Designing a minibinder against a STAS/SEC14 domain-containing protein

The site on this Chloroflexota STAS/SEC14 domain-containing protein posed a mixed chemical problem. It combined hydrophobic helical surface, a loop with exposed backbone groups and several basic side chains, so a binder had to cover nonpolar atoms without leaving polar ones unpartnered. All structures and binding effects were computed, not measured, and could be mistaken.

Target sequence: MPVTLELIENGRVLSVTFIDPWAMSDALSLFPELERIYNAAERPIHALIDARQSKLPSSGALRARESPAFKHPMSGHMAVVGAASVVRAVAETVFRLARFQRVTFFDTYEEGLAFLRTLLAQEAEASADSQATMNS

Starting 94-residue minibinder: SEELRELRGQARFALELLADGSAEAEEAFLRASIRFFRMDFSVVPREGREAYPEEYLRRARRESGGRLSEEVARRFREAAREFLRRFDEEAEEQ

Predicted complex (target, then binder):
Amino acid sequence: MPVTLELIENGRVLSVTFIDPWAMSDALSLFPELERIYNAAERPIHALIDARQSKLPSSGALRARESPAFKHPMSGHMAVVGAASVVRAVAETVFRLARFQRVTFFDTYEEGLAFLRTLLAQEAEASADSQATMNS
Amino acid sequence: SEELRELRGQARFALELLADGSAEAEEAFLRASIRFFRMDFSVVPREGREAYPEEYLRRARRESGGRLSEEVARRFREAAREFLRRFDEEAEEQ
């Protein structure tokens, strides 16, 4: 499968991997599963977009705007890792047109994953603080 | 080749932005056309390179604050379609 989806970090991060050659139809085919995952979520689910082996699709890149990752209330932050400069430029354009601002680009997989883990740790700490406040 | 496939993808993305017609897509086209067409044009047929009005883009950015004139948009649309036609013809002949 040229575009694959996996839940990692105990279901808190959607890992999507693009391996060239891939077509926009491969990515679009994941949208129903994305919607199901977000609908079942009780907390925001972050995304790790692994673009290290990705090139532009031959056509239809603008259709990425249709992704539930941009519109669903349970969509958290998106970390894009390893995108070549032209892929990043296209993705930035798609994000702007989708009005999606919760995205950060990283050169390496490790940096992107570490960033998302930091977000998860902060969320866990905030939940603990809120629970302690309510109990006081 | 991978370079030609990538260049075709960039050209199609630019045409998609122009076809969208929204103000946001027009601004995105201006940004995309500068970034995506900075690649080495040695892989683009010489006739195709003459159809890319780089001079007009540079001037349009200075004079309009980045807004796309209808003349520039038309020339890019024509150039991108001619570019795609030539590469599609070459792919079919092989």
């Amino acid at each position: 499968m040229p575009v694959t989806l996996e839940l990692i970090e105990n279901g808190r991060v959607l890992s999507v991997t693009f391996i060239d050659p891939w077509a926009m139809s491969d990515a679009l085919s994941l949208f129903p599963e994305l919607e199901r995952i977000y609908n079942a979520a009780e907390r925001p689910i972050h995304a790790l977009i692994d673009a290290r082996q990705s090139k532009l699709p031959s056509s239809g890149a603008l259709r990425a705007r249709e992704s539930p990752a941009f519109k669903h209330p349970m969509s958290g932050h998106m970390a894009v890792v390893g995108a070549a400069s032209v892929v990043r430029a296209v993705a930035e354009t798609v994000f702007r047109l989708a009005r999606f601002q919760r995205v950060t680009f990283f050169d390496t997989y490790e940096e992107g994953l570490a960033f998302l883990r930091t977000l998860l740790a902060q969320e866990a700490e905030a939940s603990a603080d809120s629970q302690a406040t309510m109990n006081s | 080749s991978e370079e030609l496939r990538e260049l075709r993808g960039q050209a199609r993305f630019a045409l998609e932005l122009l076809a969208d017609g929204s103000a946001e897509a027009e601004e995105a086209f201006l940004r995309a056309s500068i970034r995506f067409f900075r690649m080495d044009f040695s892989v683009v047929p010489r006739e195709g390179r003459e159809a890319y009005p780089e001079e007009y883009l540079r001037r349009a950015r200075r004079e309009s604050g980045g807004r796309l004139s209808e003349e520039v948009a038309r020339r890019f649309r024509e150039a991108a379609r001619e570019f795609l036609r030539r590469f599609d013809e070459e792919a079919e002949e092989q």

The starting design met the target with its first two helices and served as the initial baseline. Each round was compared with the best design up to that point.

Round 1 changed binder phenylalanine 13 to methionine. This first-helix ring had packed against target Ala61, Leu62, Val90, Thr93 and Val94. The substitution rendered the binder less potent in the prediction and was dropped. No reliable complex emerged. The hydrophobic patch probably suited a broad, rigid ring better than a thin, flexible chain.

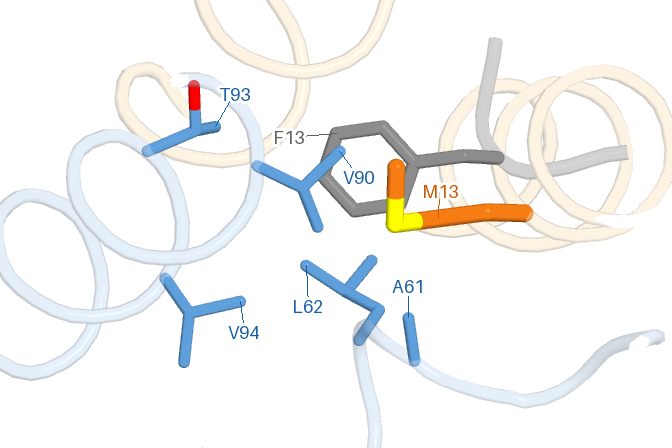
Phenylalanine 13 to methionine, overlaid on the earlier pose near target Ala61, Leu62, Val90, Thr93 and Val94, with the old side chain gray, the new one orange and target residues blue. Throughout, dashed lines are the polar contacts of just the one model drawn; the text follows the consensus of the predictions, so the two can differ.

Round 2 changed binder glycine 9 to lysine, glutamate 82 to arginine and glutamate 92 to alanine. Gly9, in the first helix, had only grazed target Leu56 and Pro57, and the fourth-helix glutamates had no lasting target contact. The variant outperformed the baseline in predicted binding, and all three substitutions were carried forward. Lys9 hydrogen-bonded to the backbone of target Leu56 and lay along Leu56, Pro57 and Ser58, while binder Glu6 shifted from target Val86 to Lys55. Lysine's long stem and donor tip plausibly suited this loop, although the two distant substitutions may also have contributed.

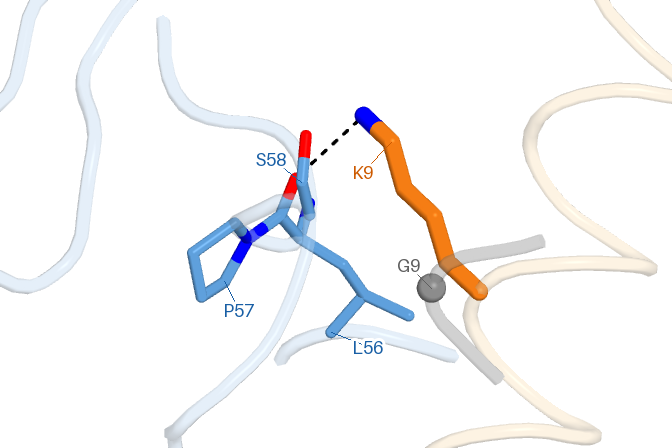
Glycine 9 to lysine, with target Leu56, Pro57 and Ser58.

Round 3 changed binder arginine 31 to aspartate. This second-helix arginine had sat close to target Arg96, positive charge against positive charge. The result was likely a better binder, by computation, and became the baseline. Asp31 formed a salt bridge with Arg96, and binder Glu16 gained hydrogen bonds to the backbone of target Ala61 and Leu62. Turning repulsion into attraction was the simplest explanation.

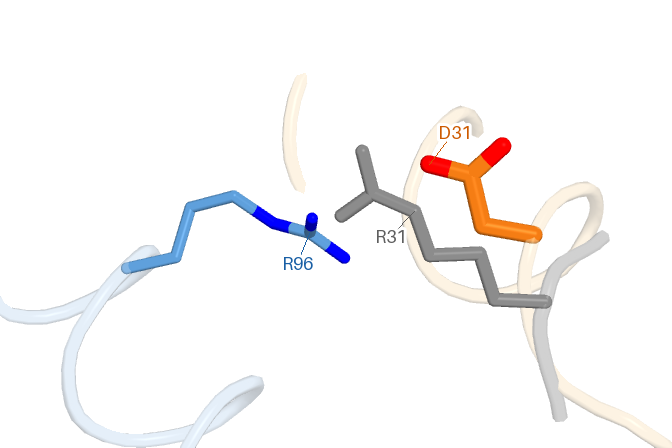
Arginine 31 to aspartate, with target Arg96.

Round 4 changed binder glutamate 2 to aspartate, glutamate 16 to aspartate and alanine 25 to glutamate. Glu2 had paired with target Lys55, Glu16 had hydrogen-bonded to the backbone of Gly60, Ala61 and Leu62, and Ala25 had brushed Leu97. The set was predicted to reduce affinity sharply and was discarded. It gave no dependable pose. The shorter acids may have fallen short of their partners, or the new charge may have sat poorly beside Leu97.

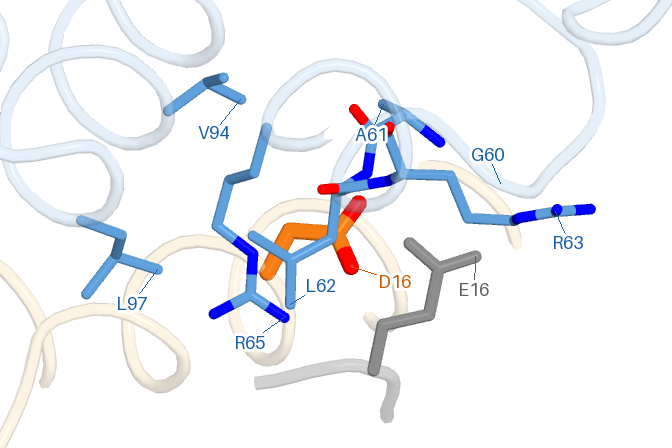
Glutamate 16 to aspartate, overlaid on the earlier pose near target Gly60, Ala61, Leu62 and Arg65.

Round 5 changed binder lysine 9 to arginine, glutamate 16 to glutamine and alanine 28 to valine. Lys9 and Glu16 had both bonded to target backbone, and second-helix Ala28 had lightly touched target Thr93 and Arg96. Together they rendered the modelled binder far less potent, and the baseline stood. The placement was too uncertain to read contacts. Glutamine kept glutamate's length but lost its charge, possibly making a poorer partner for backbone NH groups, though this was not tested alone.

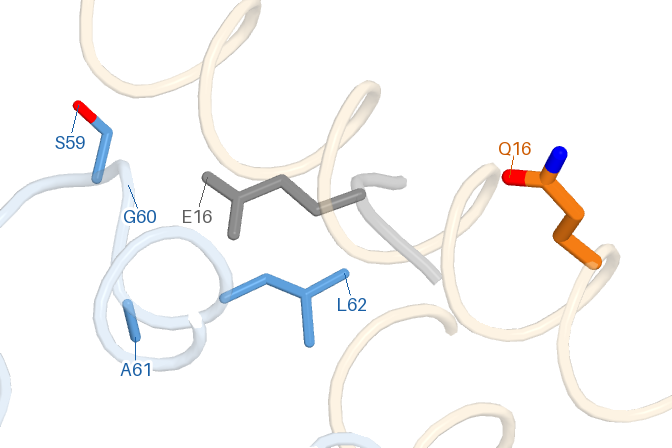
Glutamate 16 to glutamine, overlaid on the earlier pose near target Ser59, Gly60, Ala61 and Leu62.

Round 6 changed binder lysine 9 to leucine, leucine 17 to isoleucine and alanine 28 to aspartate. Lys9 had lined the target loop, first-helix Leu17 had rested on target Leu62 and Thr93, and Ala28 had skimmed Thr93 and Arg96. This variant badly underperformed the baseline in predicted binding and was set aside. No convincing complex formed. Leucine could not supply lysine's hydrogen bond, and isoleucine's early branch may have upset the packing at position 17.

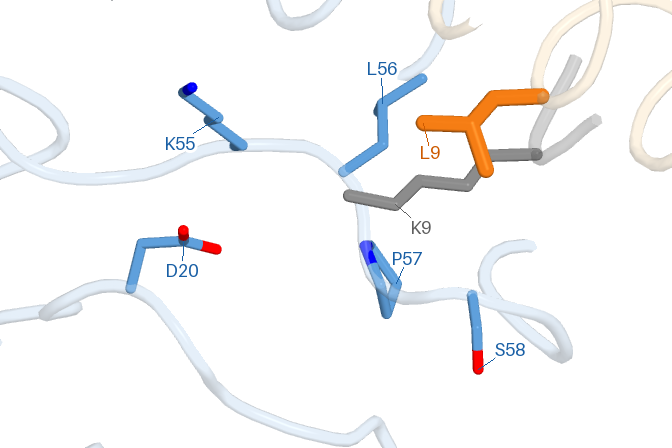
Lysine 9 to leucine, with target Asp20, Lys55, Leu56, Pro57 and Ser58.

Round 7 changed binder glutamate 2 to aspartate, phenylalanine 13 to methionine and glutamate 24 to lysine. Glu2 had paired with target Lys55, Phe13 had covered the hydrophobic patch, and second-helix Glu24 had paired with target Arg99. The computed result was likely a much poorer binder and was not kept. Its pose was unresolved. Methionine had already been unfavorable alone, and a lysine facing Arg99 probably added repulsion.

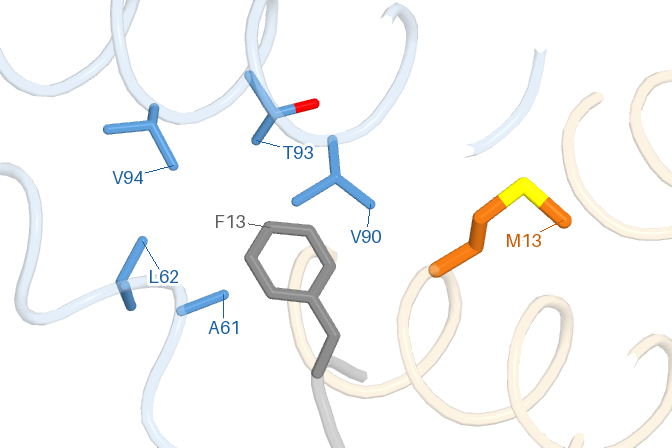
Phenylalanine 13 to methionine, overlaid on the earlier pose near target Ala61, Leu62, Val90, Thr93 and Val94.

Round 8 changed binder lysine 9 to isoleucine, glutamate 24 to glycine and alanine 28 to tryptophan. The old residues had respectively bonded to target Leu56, paired with Arg99 and grazed Thr93 and Arg96. The combination was predicted to reduce affinity, leaving the baseline in place. Ile9 still touched Leu56 but made no hydrogen bond, Gly24 lost the salt bridge, and Trp28 reached target Ala89 and Val90. Binder Glu16 also lost its bonds to target Ala61 and Leu62. The added hydrophobic contact apparently did not repay the polar losses.

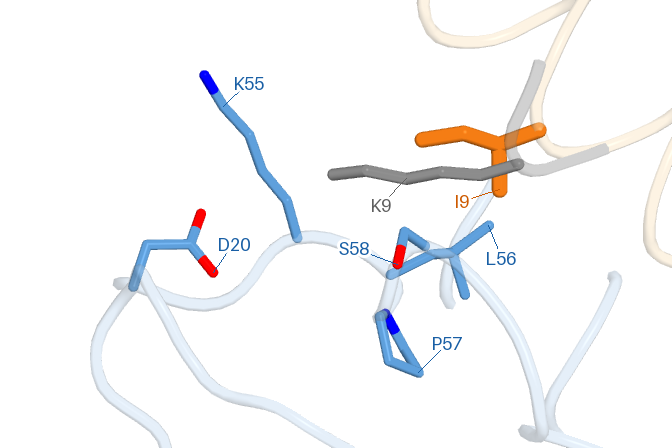
Lysine 9 to isoleucine, with target Asp20, Lys55, Leu56, Pro57 and Ser58.

Round 9 changed binder glutamate 6 to arginine, lysine 9 to arginine and leucine 17 to phenylalanine. Glu6 had leaned on target Lys55, Lys9 on Leu56 through Ser58, and Leu17 on Leu62 and Thr93. These substitutions rendered the binder much less potent in the model and were dropped. No trustworthy arrangement was found. Arg6 may have repelled Lys55, or Phe17 may have crowded a space sized for leucine.

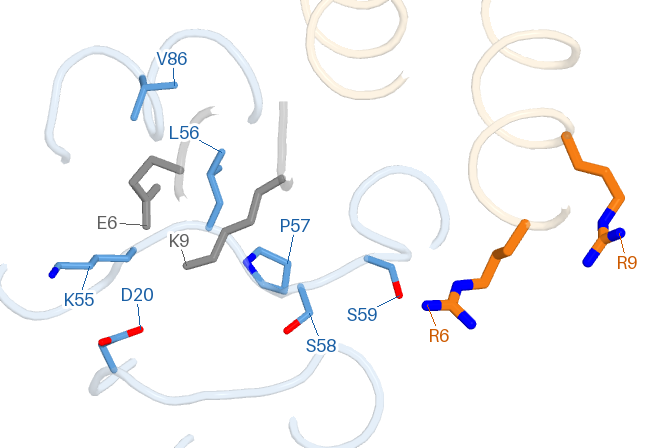
Lysine 9 to arginine and glutamate 6 to arginine, overlaid on the earlier pose near target Lys55, Leu56, Pro57, Ser58 and Val86.

Round 10 changed binder glutamate 16 to valine, aspartate 20 to glutamate and glutamate 24 to lysine. Glu16 had held the target backbone from Gly60 to Leu62, while the other two acids had paired with target Arg65 and Arg99, respectively. The variant fell far below the baseline in predicted binding and was discarded. It had no well-defined pose. Valine's side chain could not accept hydrogen bonds, and Lys24 reversed a matched charge, so either could have been responsible.

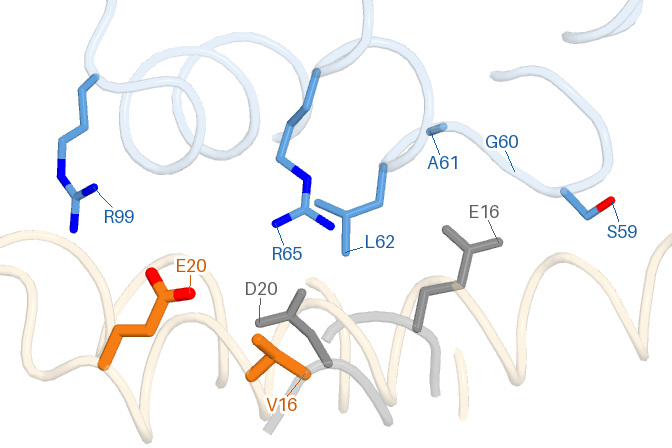
Glutamate 16 to valine and aspartate 20 to glutamate, overlaid on the earlier pose near target Gly60, Ala61, Leu62 and Arg65.

Round 11 changed binder arginine 12 to glutamine, aspartate 20 to glutamate and glycine 21 to lysine. Arg12 had brushed target Ser58 and Ser59, binder Asp20 had paired with target Arg65, and Gly21, in a loop, had no stable contact. This was likely a poorer binder, as modelled, and the baseline remained. Glu20 kept the salt bridge and added packing on target Leu62, Gln12 grazed Ser59, and Lys21 found no partner. Elsewhere, binder Glu2 lost its pairing with target Lys55, and Lys9 its bond to Leu56. Replacing a flexible loop glycine or shortening Arg12 may have shifted the first helix.

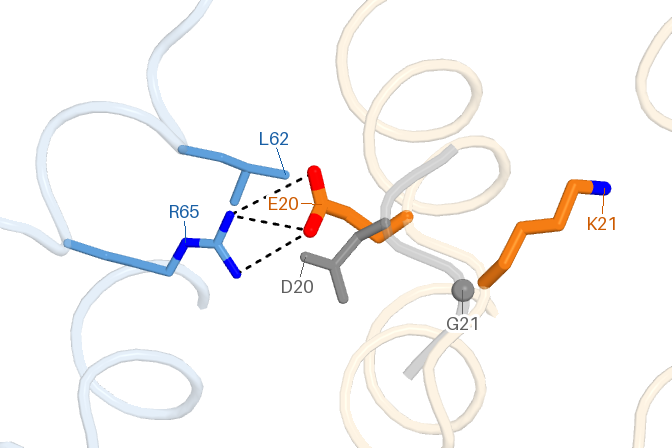
Aspartate 20 to glutamate and glycine 21 to lysine, with target Leu62 and Arg65.

Round 12 changed binder glutamate 2 to glutamine, lysine 9 to arginine and arginine 12 to glutamate. These had respectively paired with target Lys55, bonded to Leu56 and skimmed Ser58 and Ser59. The set was predicted to roughly preserve affinity and did not replace the baseline. Gln2 hydrogen-bonded to the backbone of Lys55, Arg9 bonded to that of Pro57, and Glu12 just reached Ser59. The loop seemed to accept alternative polar partners, suggesting that Arg9 alone did not explain rounds 5 and 9.

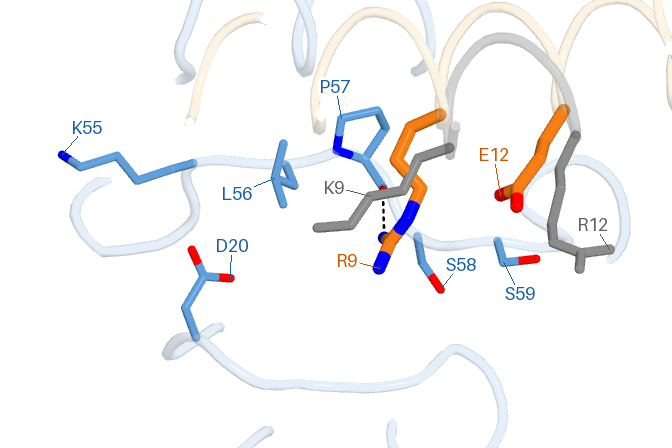
Lysine 9 to arginine and arginine 12 to glutamate, with target Leu56, Pro57, Ser58 and Ser59.

Round 13 changed binder aspartate 20 to glutamate, aspartate 40 to phenylalanine and phenylalanine 41 to alanine. Binder Asp20, at the end of the first helix, had paired with target Arg65, while the two second-helix residues had no persistent target contact. The substitutions rendered the binder far more potent in the prediction, and all were carried forward. Glu20 again kept Arg65 and added packing on Leu62, while positions 40 and 41 stayed off the interface. Binder Phe13 lost touch with target Val94, and Glu16 lost its bond to Ala61. The extra methylene may have helped, but Glu20 had also appeared in two unfavorable variants. Changes in the binder's own packing may have mattered, and the contacts did not account for the size of the gain.

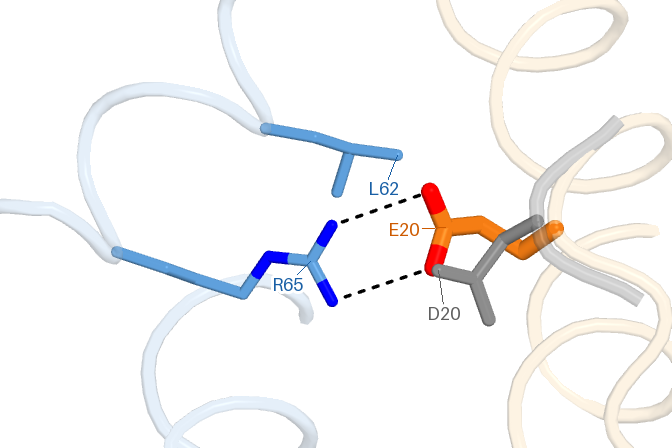
Aspartate 20 to glutamate, with target Leu62 and Arg65.

Round 14 changed binder proline 53 to leucine, at a loop position with no regular target contact. The variant underperformed the new baseline in predicted binding and was dropped. Leu53 stayed clear of the target too, yet binder Lys9 lost a salt bridge with target Asp20, and binder Arg12 lost a backbone bond to Ser58. Proline may have stiffened the scaffold, but no direct contact explained the result.

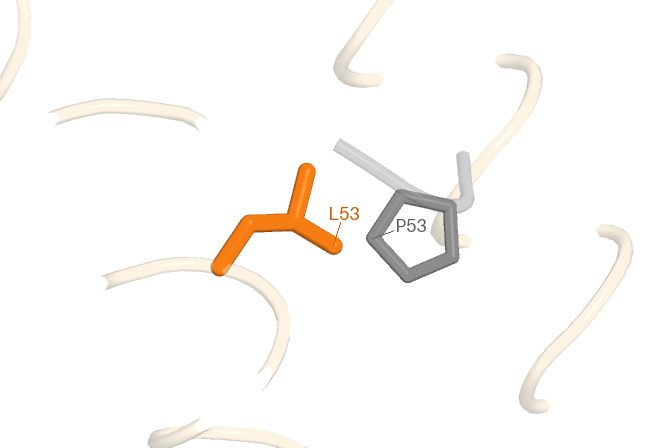
Proline 53 to leucine, with the old binder overlaid on the new pose and no target residue near enough to draw.

Round 15 changed binder alanine 14 to leucine, phenylalanine 36 to leucine and glutamate 63 to alanine, in the first, second and third helices. None had engaged the target consistently. The computed result was likely a poorer binder and was not kept. Leu36 picked up target Val86, and binder Asp31 regained a pairing with target Arg96 that had lapsed, while Leu14 and Ala63 remained out of contact. These gains did not explain the decline, which may have come from disturbed packing inside the binder.

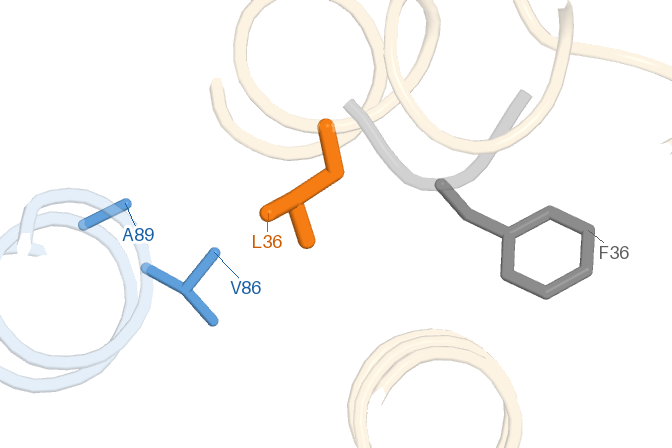
Phenylalanine 36 to leucine, with target Val86 and Ala89.

Round 16 changed binder glutamine 10 to leucine, glutamate 20 to lysine and glutamate 24 to glutamine. Gln10 had rested on target Val86, Glu20 had engaged Leu62 and Arg65, and Glu24 had engaged Leu97 and Arg99. The set was predicted to reduce affinity greatly and was discarded. No credible pose remained. Reversing one acid and neutralizing the other probably removed the charge match with both arginines.

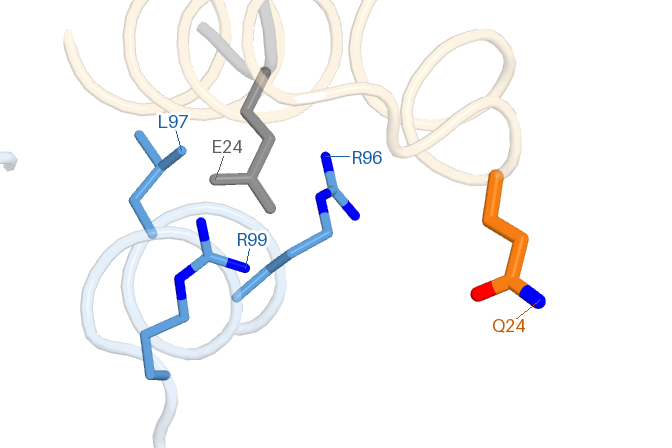
Glutamate 24 to glutamine, overlaid on the earlier pose near target Arg96, Leu97 and Arg99.

The best design overall came from round 13. It carried Lys9, Glu20, Asp31, Phe40, Ala41, Arg82 and Ala92, had a confidently modelled interface, and was predicted to bind far better than the start.

Final sequence: SEELRELRKQARFALELLAEGSAEAEEAFLDASIRFFRMFASVVPREGREAYPEEYLRRARRESGGRLSEEVARRFREAARRFLRRFDEEAAEQ

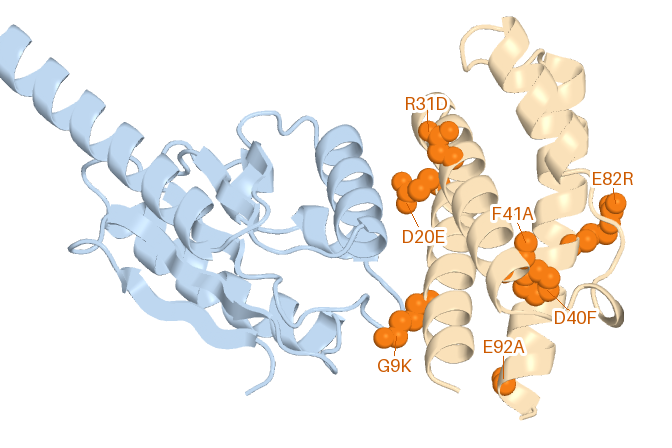
The whole final complex, with the target pale blue, the binder pale orange and side chains that differ from the start as orange spheres.

For this target, the predictions favored a hydrophobic center ringed by matched polar groups. Binder Phe13 supplied an aromatic ring against target Ala61, Leu62, Val90 and Thr93, with Leu17 beside it on Leu62 and Thr93. Binder Gln10 and Arg35 covered target Val86 and Ala89. Along the target loop, the predictions favored a long hydrogen-bond donor at binder position 9, where lysine reached both the Leu56 backbone and target Asp20, and a glutamate at position 16 for the backbone around Gly60. Binder positions 2 and 12 appeared to tolerate other polar residues.

The predictions also favored acids facing the target's arginines: binder Glu20 for Arg65, Glu24 for Arg99 and Asp31 near Arg96. That last salt bridge was absent from the final model, so removing the repulsion may have been what counted. The choices to avoid were methionine at binder position 13, arginine at 31 and leucine in place of Pro53, each compared in isolation. On the weaker evidence of combined substitutions, the predictions also disfavored replacing Glu16, Leu17 or Glu24, putting a positive charge at 20, and trading the donor at 9 for a purely hydrophobic side chain.